The nanobody covered a largely helical surface of a helix-turn-helix domain-containing protein from Lactococcus lactis, where aromatic side chains lay among charged ones.

Target sequence: MEYQPNDFLTTDEIAKYYGISKPTVYNRKNDMRLISRFQPAIKFGGRRIRFKELEEFFAYFGTPECRNELNRIKALNRSKK

Starting nanobody: QVQLVESGGGLVQAGGSLRLSCAASGFTLRGYVQHWYRQAPGKEREWVAAISRILSYTHYADSVKGRFTISRDNAKNTVYLQMNSLKPEDTAVYYCNVRKPGGRPGEYTYWGQGTQVTVSS

Modelled complex:
């Protein structure tokens, strides 16, 4: 299946296309929600994600920069209570 | 047989340029996110750059932003690292790595054997 940059994918479509489990998709979606440039790609009540941001985020996830960004955001959120 | 082979390393003076290549055989790069890592003597391996598998979105470590460019040629099943404005601090063995998208580091991953880059002052 070929997707276009502005296509929105369901959890099932993401899992199939990337060859990953649905729990992994949910975890990556939660991570994307925390990052301001990725959060807007999650639409339709959180049920769909835009392909171009999936491609960008999945290349970013697992890098030290991504881990550091997520850790900073999580720490800030805890301090706000 | 799955294999990644890096090439293009060598000795270069500070300020110079090198282009590293990583040719994949036994699988297609399109299925994976591609990375470059490097390891200097006595240091832990550090991440350098990443490129997404389809839309070619790129990410870089702060230490190389603006100087290094990762790219891919799907027809040649090869990923590249163009290194400009090289510094002695860039001296390291450079490794090509591919990883399942969205997976953890080390999960469904392949590594090349490395190519030495030495930057003299």
């Amino acid at each position: 299946m070929e997707y276009q940059p502005n296509d929105f994918l369901t959890t099932d479509e993401i899992a199939k296309y990337y060859g990953i489990s649905k729990p992994t998709v949910y975890n990556r979606k939660n991570d994307m929600r925390l990052i301001s440039r990725f959060q807007p790609a999650i639409k339709f009540g959180g049920r769909r994600i835009r392909f171009k941001e999936l491609e960008e985020f999945f290349a970013y996830f697992g890098t030290p920069e991504c881990r550091n960004e997520l850790n900073r955001i999580k720490a800030l959120n805890r301090s706000k209570k | 047989q799955v294999q990644l082979v890096e090439s293009g390393g060598g000795l270069v003076q500070a300020g110079g340029s090198l282009r590293l290549s990583c040719a994949a055989s036994g699988f297609t790069l399109r299925g994976y996110v591609q990375h470059w890592y490097r390891q200097a003597p006595g240091k832990e391996r550090e991440w350098v750059a990443a490129i997404s598998r389809i839309l070619s979105y790129t990410h870089y470590a702060d230490s190389v932003k603006g100087r290094f460019t990762i790219s891919r040629d799907n027809a040649k099943n090869t990923v590249y690292l163009q290194m400009n404005s090289l510094k002695p601090e860039d001296t390291a063995v450079y490794y090509c790595n591919v990883r399942k998208p969205g997976g953890r580091p080390g999960e469904y991953t392949y590594w090349g054997q490395g190519t030495q880059v030495t930057v003299s002052s």

Both chains are numbered sequentially, without an antibody numbering scheme. The nanobody's CDR2 loop lay along the target helix bearing F51, E55 and A59, while CDR3 reached the target's Y18, R28 and F58. All structures and changes in binding were computed, and none was checked by experiment. Each trial mutated the incumbent, the best nanobody so far, and was compared with it.

## Trial 1: S52V

In CDR2, S52 only grazed the target's E55 and A59. With valine there, predicted affinity decreased. No reliable pose emerged, so the cause was uncertain, although valine lacks a hydroxyl to offer the nearby carboxylate.

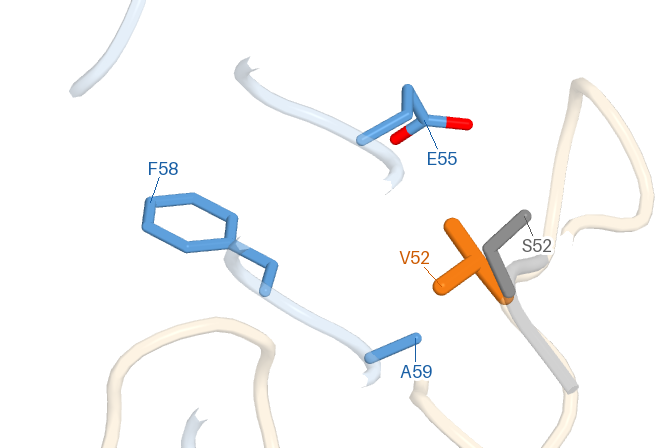
S52V beside target E55, F58 and A59, with the old side chain gray, the new one orange and target residues blue. Only one of the repeated predictions is pictured each time, with dashes for its possible hydrogen bonds; some don't hold up in repeat predictions, and the text doesn't count them.

## Trial 2: R53N/G103L

R53 in CDR2 touched the target's Y17 and Y18, hydrogen-bonded to the Y17 backbone and formed a salt bridge with E55; G103 in CDR3 brushed target F61. The modelled interface improved greatly, making this the incumbent. N53 rested on Y18, L103 reached target T24, and the binder's S52 gained a hydrogen bond to E55. Better packing may have outweighed the lost salt bridge, though neither mutation was tested alone.

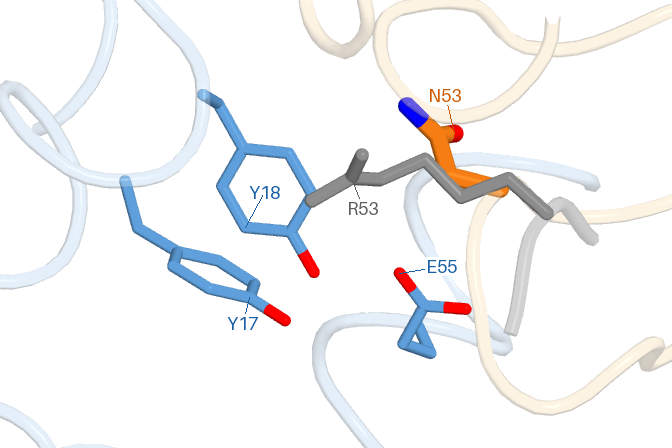
R53N with target Y17, Y18 and E55.

## Trial 3: L55I/Y57D

These CDR2 residues both contacted target E55, with L55 also against P5 and F51, and Y57 against K52 and E56. The pair was predicted to weaken binding severely, and the complex could not be modelled with confidence. Aspartate might have been repelled by the two glutamates, but isoleucine's different branching could also have mattered.

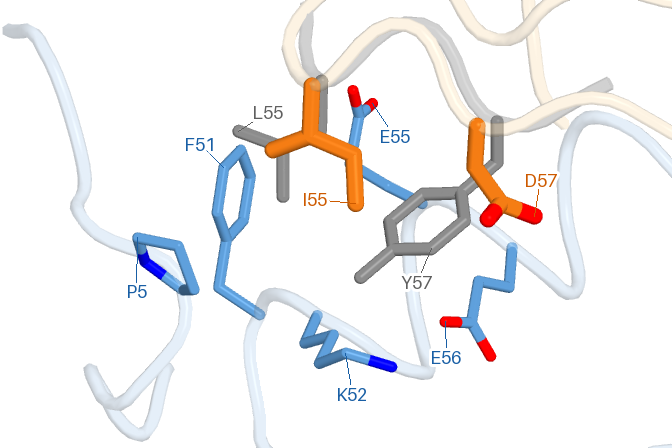
L55I/Y57D with target P5, F51, K52, E55 and E56.

## Trial 4: I54V/P101L

I54 in CDR2 lay against the target's Y17, F51 and E55, and P101 in CDR3 against Y18 and F58. Predicted affinity fell sharply. Both replacements kept those partners, but the binder's K100 lost a hydrogen bond to the Y18 backbone and its R104 left target F61. Removing the rigid proline may have unsettled CDR3.

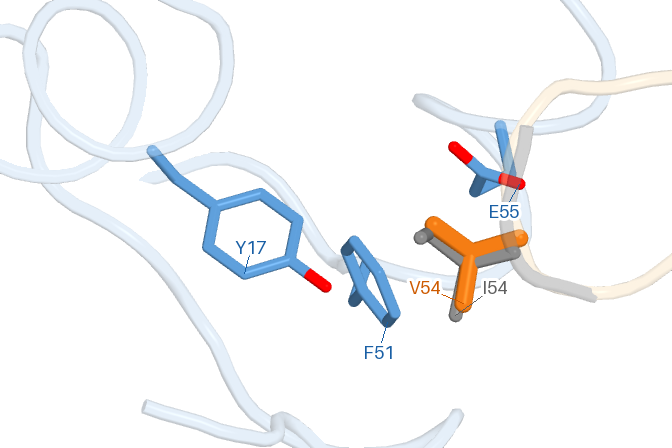
I54V with target Y17, F51 and E55.

## Trial 5: G102P

The backbone of G102 in CDR3 hydrogen-bonded to target R28. Proline made the modelled interaction much weaker. It retained that bond and added packing on the target's I20, T24, R28 and F58, although the binder's R104 left target F61. The loop perhaps needed a backbone shape that glycine permits and proline does not.

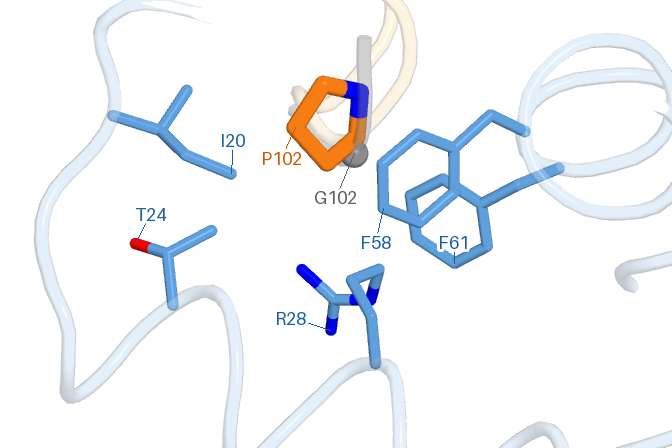
G102P with target I20, T24, R28, F58 and F61.

## Trial 6: I54F

I54 touched the target's Y17, F51 and E55. Phenylalanine left predicted affinity essentially unchanged, and the incumbent stayed. The ring kept those contacts and added target Y18, suggesting that this aromatic patch had room for a larger group without rewarding it.

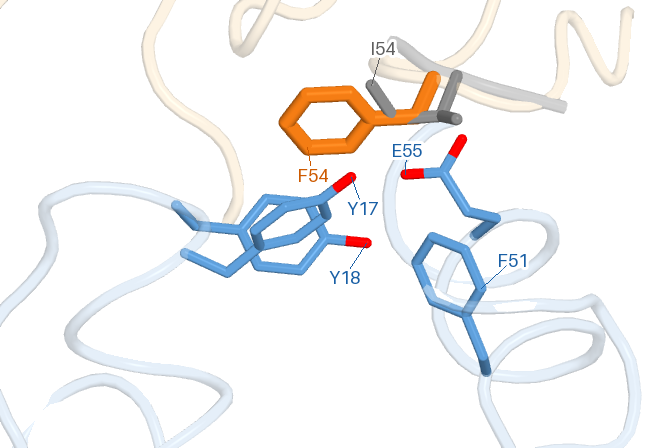
I54F with target Y17, Y18, F51 and E55.

## Trial 7: Q34G

Q34 in CDR1 had no consistent contact with the target. Its replacement was predicted to improve binding and was carried forward. G34 made no steady contact either, but the binder's N53 gained a backbone hydrogen bond to target E55 while its P105 left target G62. The benefit was presumably indirect, through loop positioning.

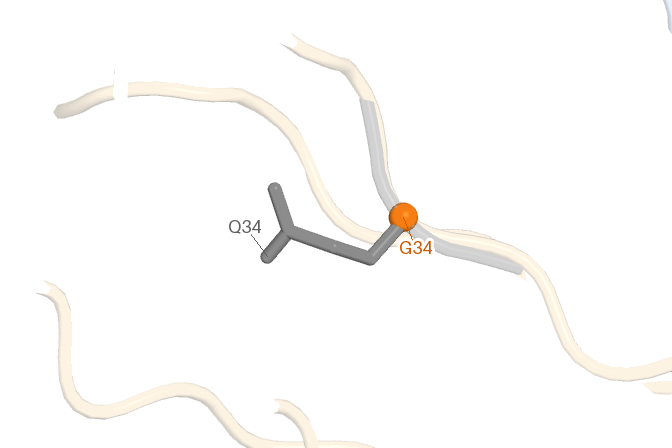
Q34G, with no target residue close enough to be drawn.

## Trial 8: I51M/P101F

I51 in CDR2 scarcely reached target A59, whereas P101 sat on Y18 and F58. These mutations were predicted to impair binding greatly. Without a dependable pose, the contacts offered no explanation.

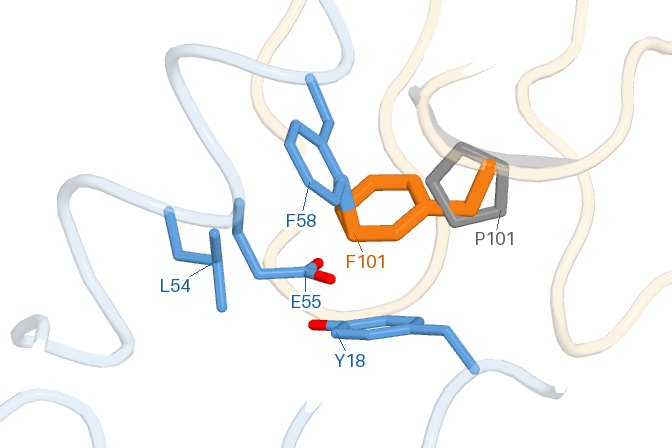
P101F with target Y18, L54, E55 and F58.

## Trial 9: H59L/P101F

H59 in CDR2 leaned on target Y60, and P101 on Y18 and F58. The modelled interface deteriorated markedly. L59 added target A59, while F101 kept F58 but exchanged Y18 for I20 and R28. The phenyl ring may have fitted poorly in proline's place, though its effect was not isolated.

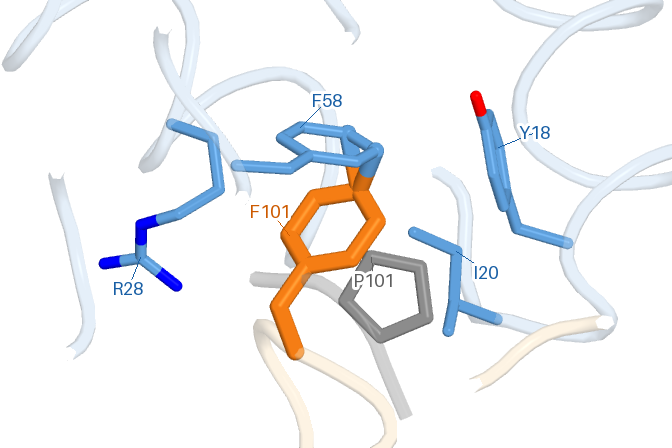
P101F with target Y18, I20, R28 and F58.

## Trial 10: Y57G

Y57 spanned the target's K52, E55 and E56. On its replacement, the modelled interaction got weaker. Glycine only skimmed the helix, and the binder's R30, N53 and I54 lost contacts with target Y17 or Y18. Having no side chain here may have let CDR2 shift.

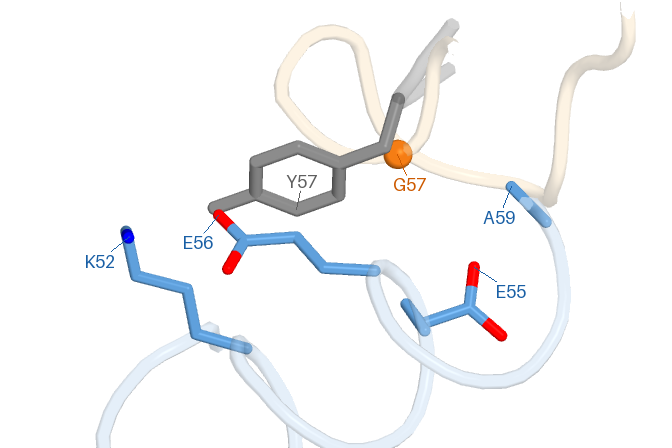
Y57G with target K52, E55, E56 and A59.

## Trial 11: V33A/N53D

V33 in CDR1 touched target F58; N53 touched Y18 and hydrogen-bonded through the backbone to E55. Predicted affinity decreased. A33 met target A59 instead of F58, and D53 lost Y18 while placing a negative charge near E55. Both reduced packing and repulsion were plausible causes.

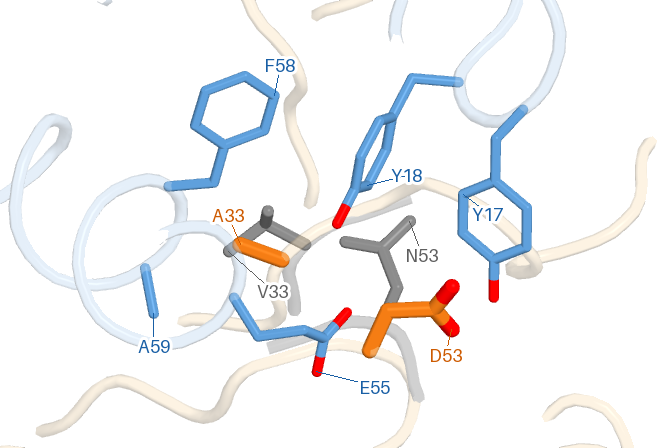
V33A/N53D with target Y17, Y18, E55, F58 and A59.

## Trial 12: S56G/Y57A

S56 in CDR2 made only glancing contact with target E55, while Y57 covered K52, E55 and E56. The pair was predicted to strengthen binding and became the incumbent. G56 remained peripheral, and A57 touched E56 alone. A methyl group may have supplied support that G57 lacked, or glycine at 56 may have eased the turn.

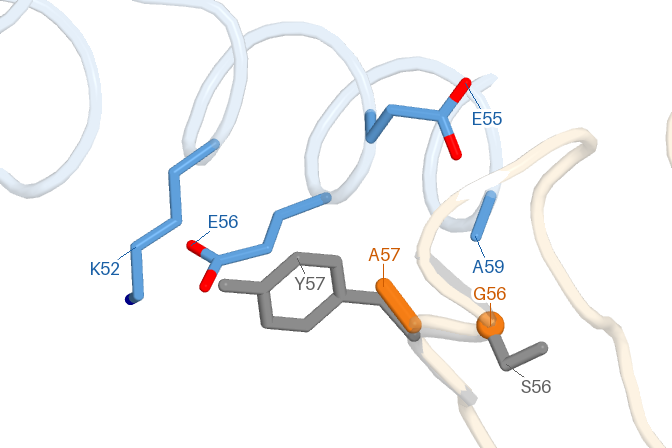
S56G/Y57A with target K52, E55, E56 and A59.

## Trial 13: V33D/I51A

V33 rested on target F58, and I51 lay just within reach of A59. The modelled interface deteriorated. D33 met A59 instead, A51 had no steady contact, and the binder's N53 lost its hold on target Y18 and E55. A carboxylate probably suited this nonpolar patch poorly, though shortening I51 may also have loosened CDR2.

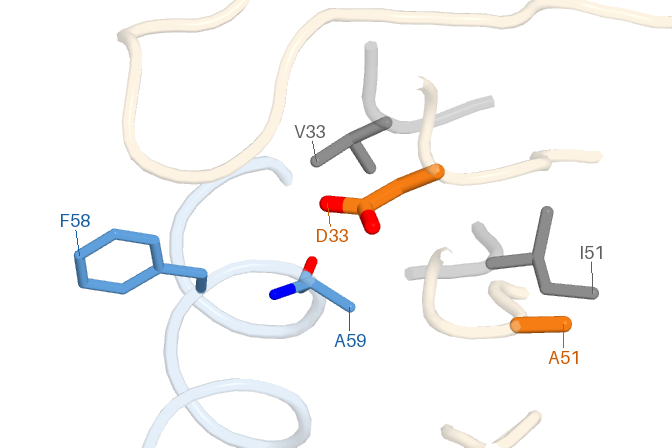
V33D/I51A with target F58 and A59.

## Trial 14: A57I/P101Y

A57 contacted target E56, and P101 contacted Y18 and F58. Predicted affinity dropped steeply. I57 added the target's K52 and E55, and Y101 hydrogen-bonded to E55, but the binder's N53 lost Y18 and E55 and its V33 lost F58. The bulkier residues apparently made their contacts at their neighbours' expense.

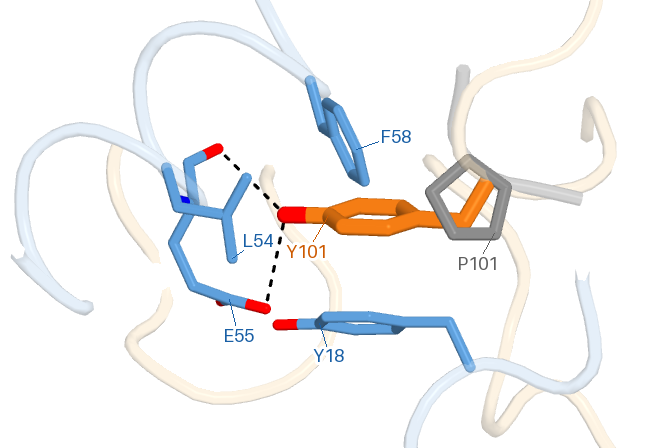
P101Y with target Y18, L54, E55 and F58.

## Trial 15: N53R/A57Y

This trial restored two starting residues, replacing N53, which engaged target Y18 and E55, and A57, which touched E56. It was predicted to impair binding. R53 packed on Y17 and Y18 without recovering its salt bridge, and Y57 regained its earlier partners. The binder's S52 lost its hydrogen bond to E55, hinting that the larger side chains displaced the loop.

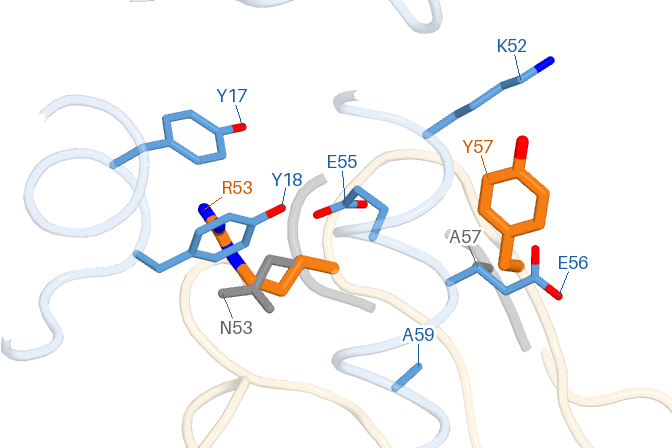
N53R/A57Y with target Y17, Y18, K52, E55, E56 and A59.

## Trial 16: S52G/L103H

S52 hydrogen-bonded to target E55, and L103 lay on T24. The modelled interaction became far weaker. G52 could not make the side-chain bond, H103 touched target I20 instead of T24, and the binder's N53 lost Y18 and E55. Either mutation could have removed an anchor.

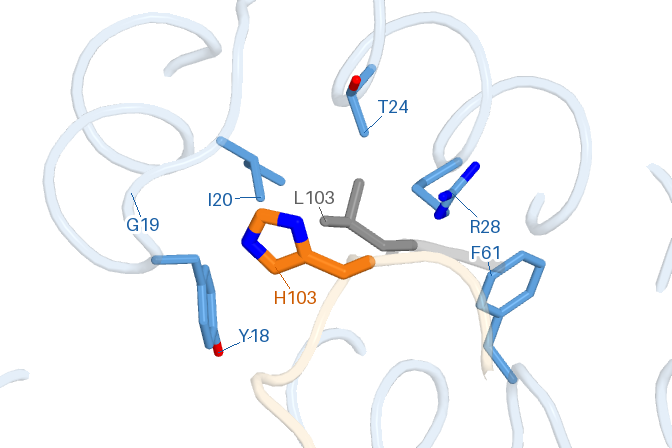
L103H with target Y18, G19, I20, T24, R28 and F61.

## Trial 17: I54L/L55Y

Both residues packed on target F51 and E55 and made backbone hydrogen bonds to E55; I54 also reached Y17, and L55 reached P5. The mutations were predicted to weaken binding greatly. L54 packed only on F51, while Y55 bonded to the backbone of target Y3 but gave up E55. The binder's S52 and N53 also lost their previous bonds to E55, suggesting a disturbed fit around that carboxylate.

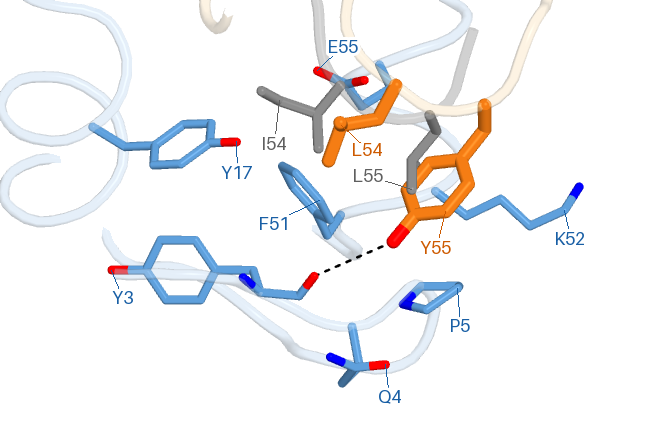
I54L/L55Y with target Y3, P5, Y17, F51 and E55.

## What the predictions favor

The best design came from trial 12 and carried Q34G/R53N/S56G/Y57A/G103L. Its interface was modelled with confidence, and its predicted affinity was far above that of the starting nanobody.

Final nanobody: QVQLVESGGGLVQAGGSLRLSCAASGFTLRGYVGHWYRQAPGKEREWVAAISNILGATHYADSVKGRFTISRDNAKNTVYLQMNSLKPEDTAVYYCNVRKPGLRPGEYTYWGQGTQVTVSS

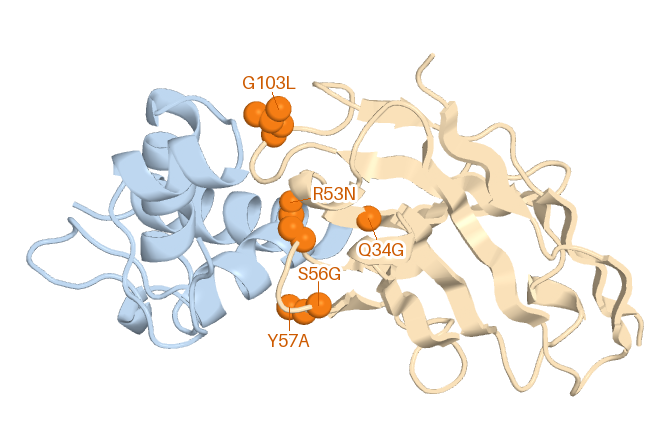
The final complex, with the target pale blue, the binder pale orange and side chains that differ from the start as orange spheres.

The predictions favored a CDR2 that held target E55 through the hydroxyl of S52 and the backbone of residues 53 to 55. They preferred neutral asparagine at binder position 53, isoleucine or phenylalanine at 54, and leucine at 55 against target F51. Glycine at 56 with alanine at 57 was a favorable pairing, as was glycine at 34 away from the interface. On the target's Y18, F58, R28 and T24, the preferred design placed compact V33, rigid P101, flexible G102 and nonpolar L103.

The modelled results argued against losing serine at binder position 52, proline at 101 or glycine at 102, and against aspartate at 33, 53 or 57, although most of these changes were tested only in pairs. Additional contacts alone did not ensure a higher predicted affinity.